A proline, its side chain closed into a ring, sits just past the end of a strand in a ubiquinone-binding protein from Chromatiales bacterium. That protein is the target here, and the binder is a 65-residue minibinder. All structures and outcomes come from a prediction model, so real binding may differ.

Target sequence: MRVVNRNALVPYSAEAMYRLVDNVESYPEFLPWCAAAELISRDTDELVAGLTIGYGALNSQFTTRNKLKPPEQMTMELLDGPFSSLEGVWSFGQVGEQGCEVKLHVEFEFSSAVQDALFGGTFELICNELIDAFIRRAHDLYG

Starting binder: QKKSFYDERKKFNILYDELEEAVRLQNLLDGDDDDDDEYEYNDYYYELVKQEFAEFLEAHRRERQ

Predicted complex (target, then binder):
Amino acid sequence: MRVVNRNALVPYSAEAMYRLVDNVESYPEFLPWCAAAELISRDTDELVAGLTIGYGALNSQFTTRNKLKPPEQMTMELLDGPFSSLEGVWSFGQVGEQGCEVKLHVEFEFSSAVQDALFGGTFELICNELIDAFIRRAHDLYG
Amino acid sequence: QKKSFYDERKKFNILYDELEEAVRLQNLLDGDDDDDDEYEYNDYYYELVKQEFAEFLEAHRRERQ
Repeated sequence: MRVVNRNALVPYSAEAMYRLVDNVESYPEFLPWCAAAELISRDTDELVAGLTIGYGALNSQFTTRNKLKPPEQMTMELLDGPFSSLEGVWSFGQVGEQGCEVKLHVEFEFSSAVQDALFGGTFELICNELIDAFIRRAHDLYG
Repeated sequence: QKKSFYDERKKFNILYDELEEAVRLQNLLDGDDDDDDEYEYNDYYYELVKQEFAEFLEAHRRERQ
């Protein structure tokens, strides 16, 4: 089991940061590992998305169901992919009128020891860099 | 200008990260025997850092436009 915990204070509102994470179809524009993103379905309180990873030798697809609690939280749970488990939580806490405390928690385990040996560290790095990539995207769009 | 704003903004994230690491290390050293008073003190300090960040952003509102 690999675990990622990241957080940051950003000069954009919780709503603004939530909207970036919610716009899953835009991920290939600014996440270098993300070769493709597909919005499979969207309802009021959930979405289903397929994401394609292209990063070095890691080339894989996985599908998540995301539970939506805008603007404060989005959870991600695995529907299909090379993991025995994958779970994520984005949290967005408003700070004053202009800022936000952003938190990311990710837990995952690849289905096989061979996959974990080959790709576990790479995917852990990808997850650790997620918050930085979204912050850079926010600076590009809102800054 | 904007570079100065972004440079100073980063210090709040450094301070926030140092607080989280200090809390993590304290929990590892203390195990399961966390004190409620200590927990309340840590929450207060996190809120103070966030309040200072909010005031920083308000003071620089025009520079951000």

Each variant makes two edits to the binder and is compared with the current lead, the best design so far. The first lead is the starting binder, which the model cannot place reliably on the target.

How do Leu15→Arg and Glu20→Leu, both in helix 1, change predicted binding?

Result: They leave it about as it is, and neither is kept. Leu20 rests against target Asn7, while Arg15 finds no lasting partner. With no dependable starting pose, there are no old contacts to compare.

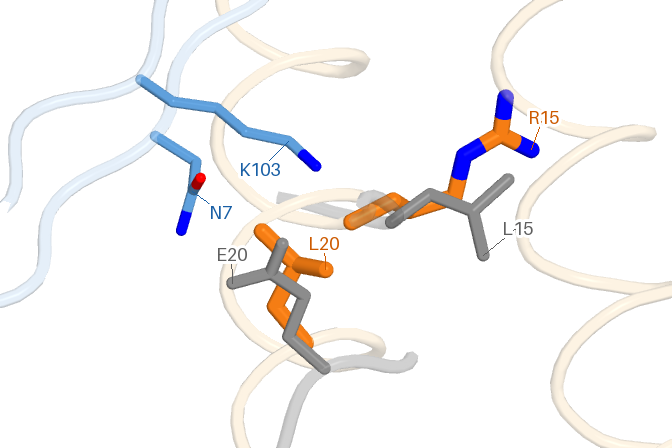
Glu20→Leu and Leu15→Arg with target Asn7 and Lys103; in close-ups, old side chains are gray, new ones orange and target residues blue. Dashes in these pictures mark polar contacts in a single prediction; a bond that most other predictions lack is treated as absent in the text.

Are Leu57→Ile and Arg61→Ala, in helix 2, bad news for predicted binding?

Result: Yes, and the starting binder stays. The edits move a branch closer to the backbone and remove a long, charged side chain, but neither design docks convincingly, so contacts cannot explain the decline.

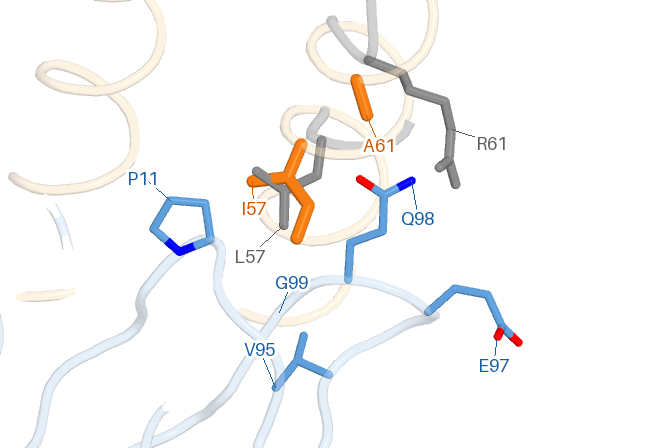
Leu57→Ile and Arg61→Ala with target Pro11, Glu97 and Gln98.

Is the binder expected to bind better with Phe53→Trp and Arg61→Tyr?

Result: No, worse, so both are dropped. Helix 2 gains aromatic bulk and loses a positive charge, but its placement remains too uncertain to say which matters.

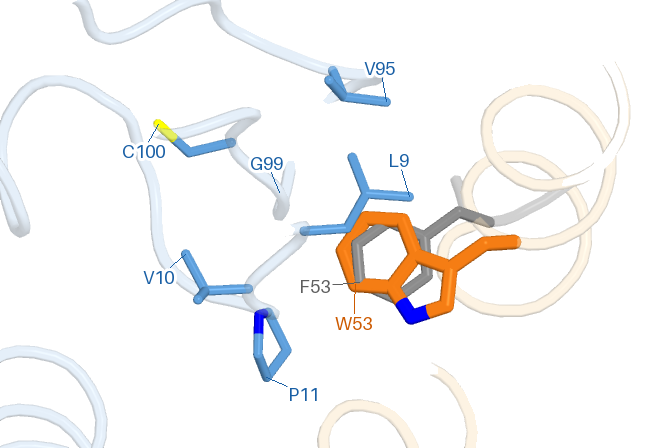
Phe53→Trp with target Leu9, Val10, Pro11 and Val95.

Is the binder improved by Leu57→Phe and Glu58→Tyr?

Result: It appears not; predicted binding worsens, and the lead is unchanged. These neighbouring rings on helix 2 bring no settled pose, which leaves the cause open.

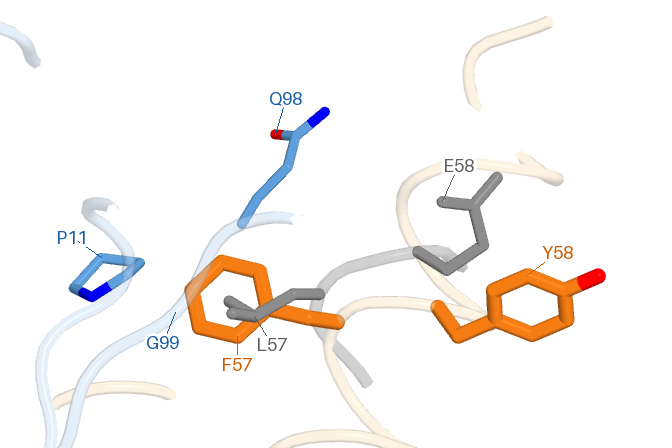
Leu57→Phe and Glu58→Tyr with target Pro11, Gln98 and Gly99.

Do Arg9→Ile and Arg24→Gln, in helix 1, weaken or strengthen the modelled grip?

Result: They strengthen it, and this variant becomes the current lead. The binder now has a defined pose, with Ile9 against target Pro11 and Gln24 making no regular contact. A compact hydrocarbon side chain plausibly suits the nonpolar proline ring better than a charged arginine, though the two edits are not tested apart.

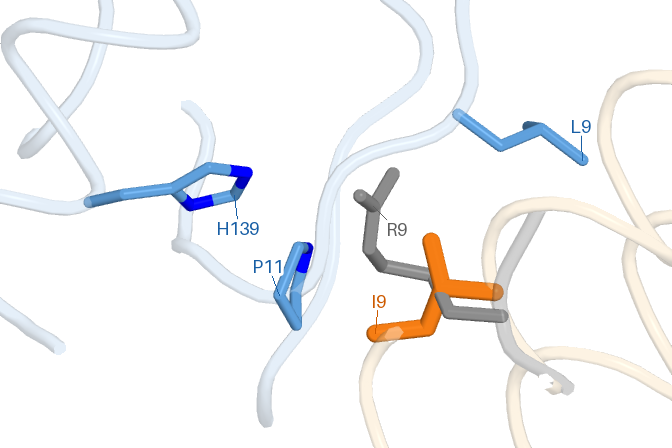
Arg9→Ile with target Leu9, Pro11 and His139.

How do Phe5→Met and Lys50→His affect the computed favourability of binding?

Result: It goes down, and neither edit is kept. In helix 1, Phe5 lies against target Pro11, a contact Met5 does not hold. In helix 2, Lys50 forms a salt bridge with target Glu101; the shorter, mostly neutral histidine retains only the contact with target Val95. Binder Phe53 also reaches that valine now, apparently without making up the losses.

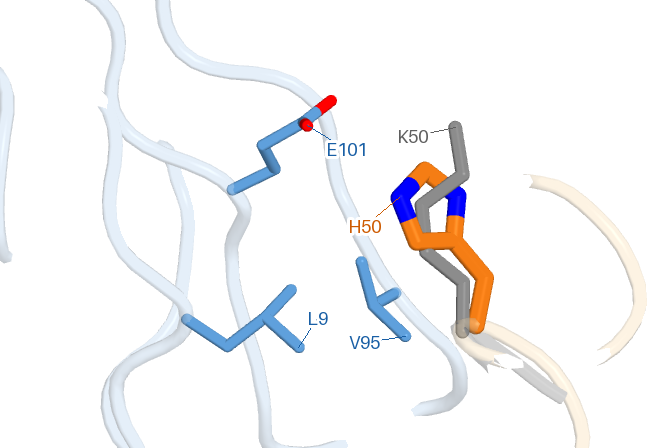
Lys50→His with target Leu9, Val95 and Glu101.

What do Asn13→Arg and Glu58→Tyr do to predicted binding?

Result: They erode it, so the lead stands. Asn13, in helix 1, hydrogen-bonds to the backbone of target Leu9. Arg13 gives this up for a salt bridge with target Asp132, and comes near the like charge of target Arg6. Tyr58 loses the glutamate's hydrogen bond to target Gln98. Elsewhere, binder Phe53 gains contact with target Pro11, but Tyr6 and Arg61 lose contacts. A new salt bridge need not pay for what it displaces.

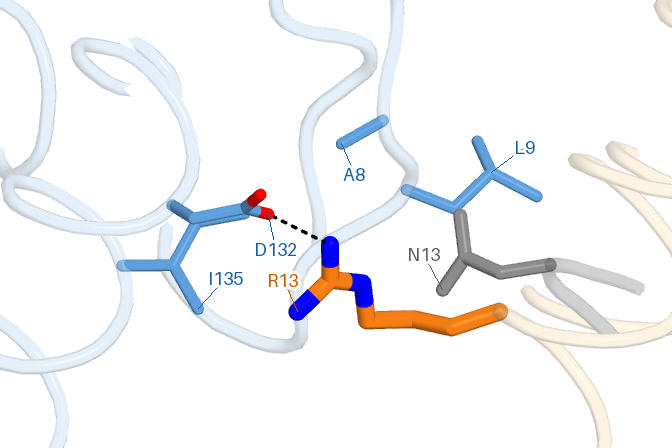
Asn13→Arg with target Ala8, Leu9 and Asp132.

Are Ile9→Val and Glu20→Leu bad news for predicted binding?

Result: No, they are good news, and both enter the current lead. The smaller Val9 still meets target Pro11. Leu20 replaces a hydrogen bond to target Asn7 with packing against it. In helix 2, Tyr46 gains a hydrogen bond to target Glu101, while Lys50 leaves target Val95. Glu20→Leu brought no gain alongside Leu15→Arg, so its value may depend on context, or the valine may be responsible.

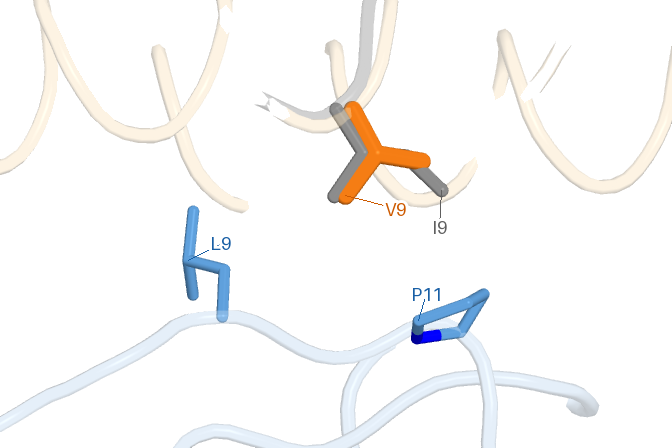
Ile9→Val with target Leu9 and Pro11.

Is binding expected to be better with Tyr16→Glu and Asp35→Ala?

Result: No, far worse, and both are discarded. Tyr16, in helix 1, lies across target Asn7, Ala8 and Leu9 and hydrogen-bonds to target Glu101. Glu16 only grazes the first two, and binder Asn13 and Leu20 lose packing as well. Position 35, in the binder's loop, has no regular contact in either form, so the missing ring is the likelier cause.

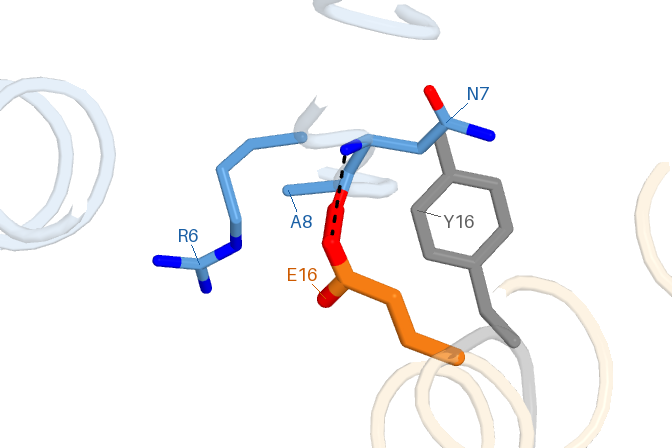
Tyr16→Glu with target Arg6, Asn7 and Ala8, the old binder laid onto the new pose.

Is the binder improved by Tyr16→Glu together with Glu58→Asp?

Result: It appears not; predicted binding worsens sharply, and the lead stays. The model can no longer settle on a placement. Besides losing the ring at 16, the variant shortens the side chain that hydrogen-bonds to target Gln98, and either change could contribute.

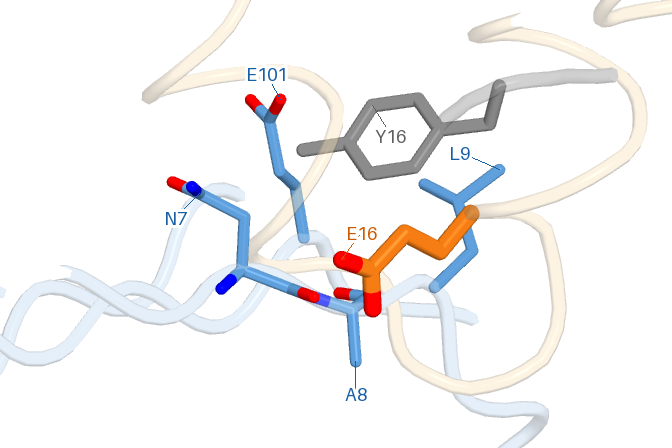
Tyr16→Glu with target Asn7, Ala8, Leu9 and Glu101, the variant laid onto the earlier design's pose.

Do Ala54→Arg and Arg61→Ile, in helix 2, loosen or tighten the modelled grip?

Result: They loosen it greatly and are not kept. Ala54 sits against target Val95, whereas the long Arg54 meets target Gly96 instead. Ile61 still touches target Gln98 but cannot replace arginine's salt bridge with target Glu97. Binder Leu57 also loses its backbone hydrogen bond to target Gln98, and Lys50 its contact with target Leu9, suggesting that the helix shifts.

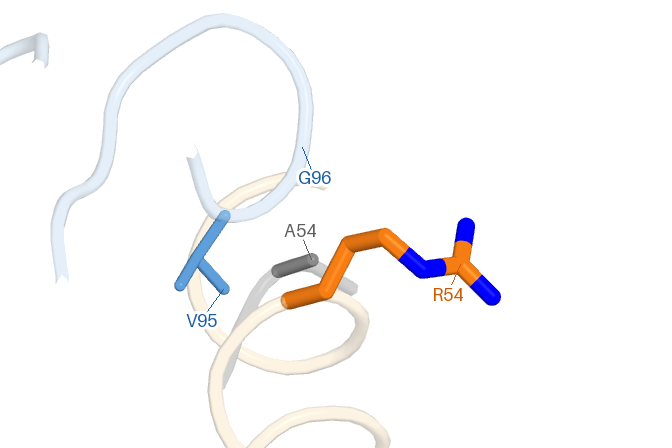
Ala54→Arg with target Val95 and Gly96.

How is the computed favourability of binding affected by Tyr46→His and Leu57→Ile?

Result: It drops steeply, so the lead is retained. His46 loses the tyrosine's hydrogen bond to target Glu101, probably for lack of reach. Ile57 touches target Pro11 and Gln98 as leucine does, but the backbone hydrogen bond to that glutamine disappears; branching near the backbone may disturb the helix. Binder Lys50 and Arg61 gain contacts, while Tyr16 slips off target Ala8.

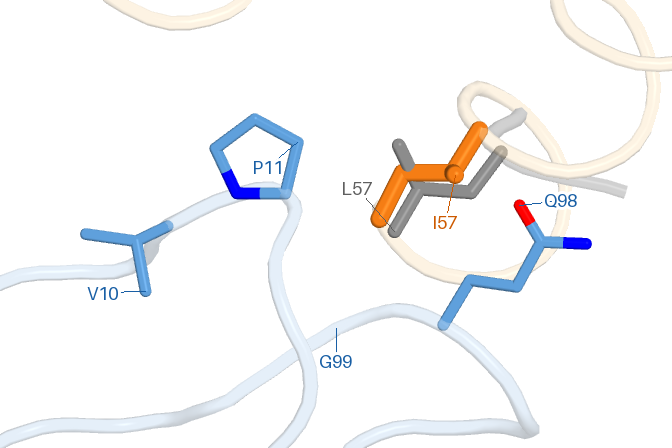
Leu57→Ile with target Val10, Pro11 and Gln98.

How do Tyr16→Met and Leu57→Phe change predicted binding?

Result: They erode it severely, and neither is kept. The variant has no trustworthy pose. Methionine is nonpolar but lacks the flat ring and the hydroxyl that serves target Glu101, and phenylalanine may fit poorly between target Pro11 and Gln98. Their shares cannot be separated.

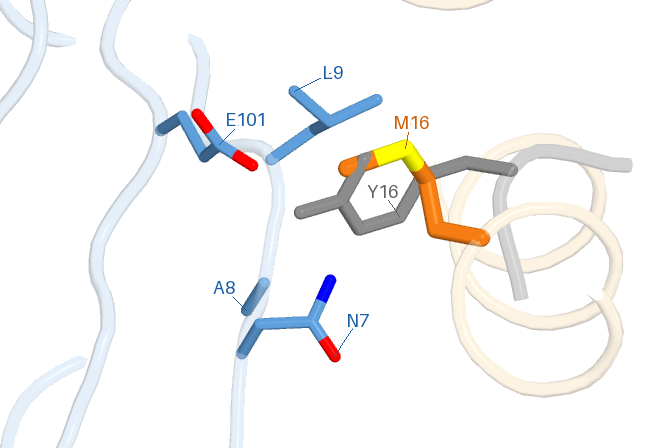
Tyr16→Met with target Asn7, Ala8, Leu9 and Glu101.

Are Ala54→Leu and Leu57→Ala bad news for predicted binding?

Result: Yes, very bad, and the lead stands. The binder's composition is unchanged, yet its placement becomes uncertain. Leucine may crowd target Val95, while alanine probably leaves a gap beside target Pro11. Where the bulk sits seems to matter.

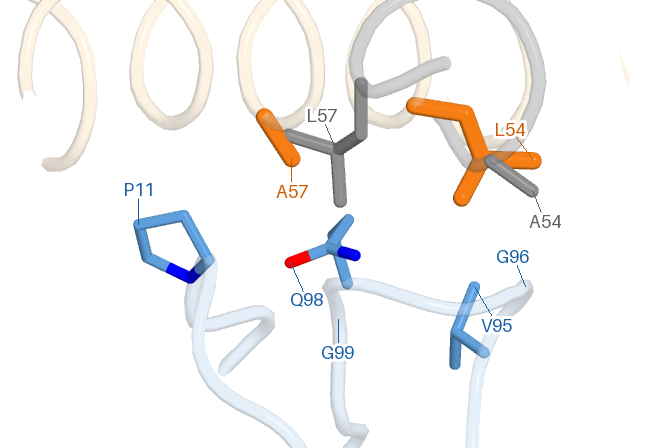
Ala54→Leu and Leu57→Ala with target Pro11, Val95 and Gln98.

Is the binder expected to bind better with Phe53→Met and Arg61→His?

Result: No, worse, and both are dropped. Phe53 spans target Leu9, Val10 and Pro11, but the narrower methionine misses the proline. His61 stays against target Gln98 without the salt bridge to target Glu97. As with isoleucine at 61, binder Leu57 loses its backbone hydrogen bond, hinting that arginine helps seat this end of the helix.

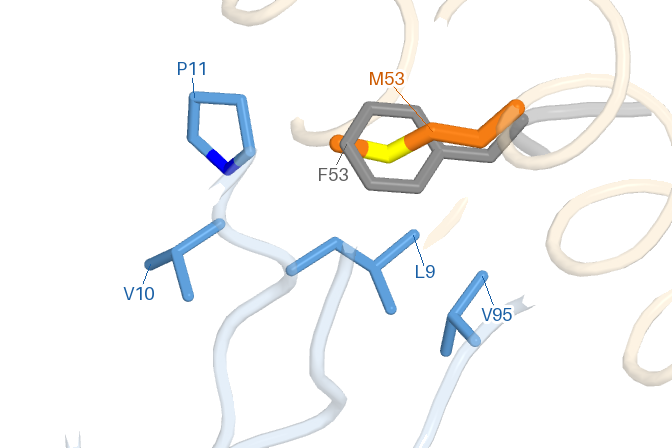
Phe53→Met with target Leu9, Val10 and Pro11.

Is the binder improved by Phe5→Leu and Glu58→Leu?

Result: It appears not; predicted binding worsens, and the lead is unchanged. Leu5, like methionine before it, fails to hold target Pro11, suggesting that a ring suits this contact. Leu58 removes a negative charge near target Glu97, but its side chain cannot hydrogen-bond to target Gln98 and only brushes it. Any relief from repulsion seems to be outweighed.

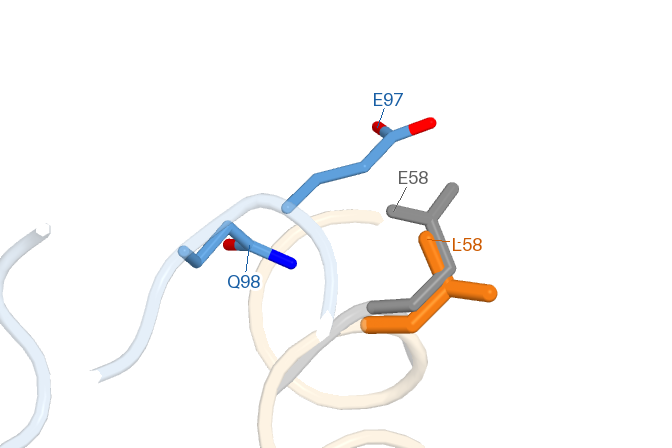
Glu58→Leu with target Glu97 and Gln98.

Do Tyr6→Met and Asp17→Asn, in helix 1, weaken or strengthen the modelled grip?

Result: They strengthen it, and this variant becomes the current lead. Tyr6 hydrogen-bonds to target Tyr12 and rests on target His139, while Met6 keeps neither contact. Asn17 skims target Asn7 just as the aspartate does. The contacts do not explain the gain, though removing a negative charge might help an acidic binder approach a site bearing glutamates.

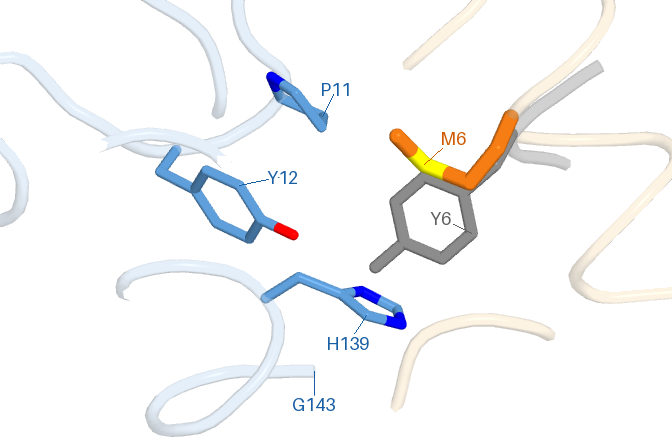
Tyr6→Met with target Pro11, Tyr12 and His139.

How do Tyr16→Glu and Glu38→Leu affect the computed favourability of binding?

Result: It falls a long way, and neither is kept. Glu16 hydrogen-bonds to target Asn7 and touches target Leu9, but puts a negative charge beside target Glu101, where tyrosine offers a hydrogen bond. Binder Lys50 also loses target Leu9. Position 38, in helix 2, has no lasting contact before or after, which again points to position 16.

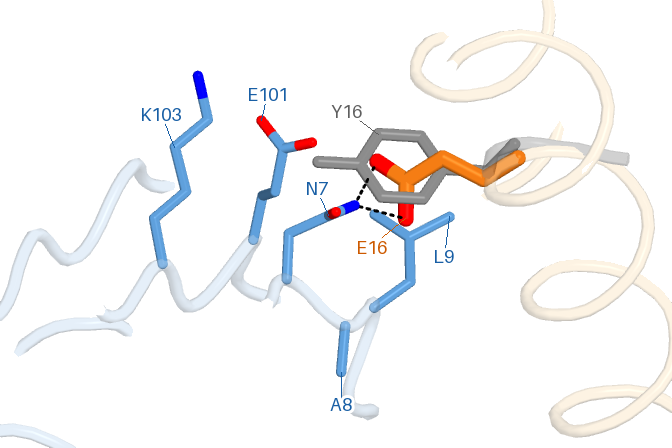
Tyr16→Glu with target Asn7, Leu9, Glu101 and Lys103.

What do Tyr16→Glu and Asn42→Leu do to predicted binding?

Result: They erode it, and the lead stays. Glu16 lies against target Leu9 and Glu101, again pairing like charges, and no longer covers target Asn7 or Ala8. Position 42, in helix 2, holds no contact either way. Binder Lys50 loses target Leu9, while Tyr46 gains packing against target Glu101. The decline is milder than in the other Glu16 variants, for reasons the contacts leave unclear.

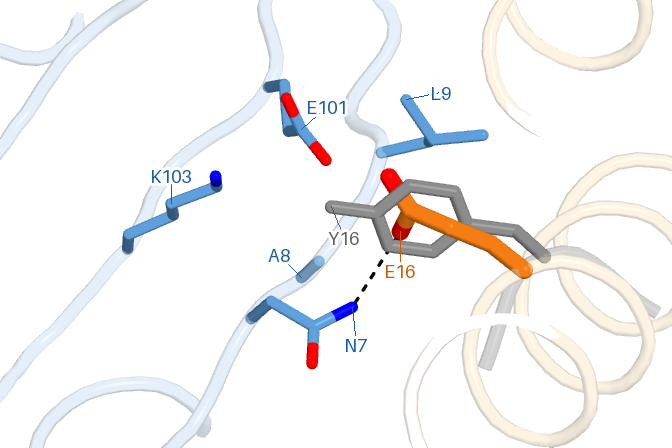
Tyr16→Glu with target Asn7, Ala8, Leu9 and Glu101.

The best design overall carries Tyr6→Met, Arg9→Val (by way of isoleucine), Asp17→Asn, Glu20→Leu and Arg24→Gln. It is predicted to bind far better than the starting binder, and the model is confident of its interface.

Final binder: QKKSFMDEVKKFNILYNELLEAVQLQNLLDGDDDDDDEYEYNDYYYELVKQEFAEFLEAHRRERQ

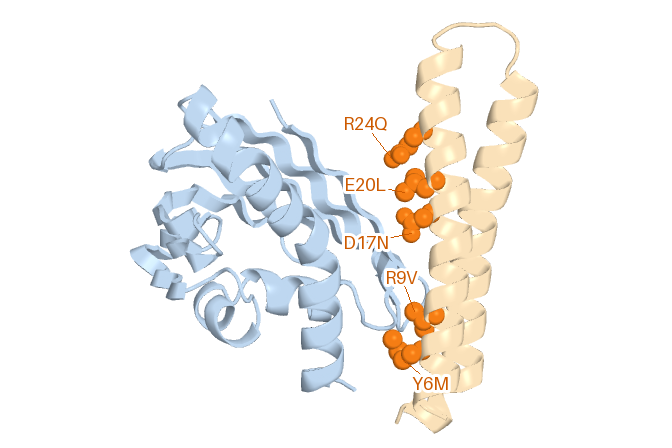
The final complex, with the target pale blue, the binder pale orange and side chains that differ from the start as orange spheres.

Because edits come in pairs, the preference at any one position is an inference. Around target Leu9, Val10 and Pro11, the predictions favor nonpolar cover from the binder: aromatic rings at 5 and 53, a compact branched side chain at 9, and leucine at 57. Along the target's strand, they favor tyrosine at binder position 16, which combines broad packing with a hydrogen bond to target Glu101. Binder Asn13 bonds to the strand's backbone, and Leu20 covers target Asn7.

For the target's acidic residues, the predictions favor long hydrogen-bond donors and positive charges: binder Tyr46 and Lys50 for target Glu101, and Arg61 for target Glu97. Target Gln98 takes hydrogen bonds from binder Glu58, Arg64 and the backbone of Leu57, and Arg64 also bonds to the backbone of target Pro11. Binder position 54, facing target Val95, seems best left as alanine.

The changes to avoid, by these predictions, are a negative charge at binder position 16, bulk at 54, a different shape at 57, the loss of a ring at 5 or 53, and side chains that give up the polar contacts at 13, 46, 50, 58 or 61.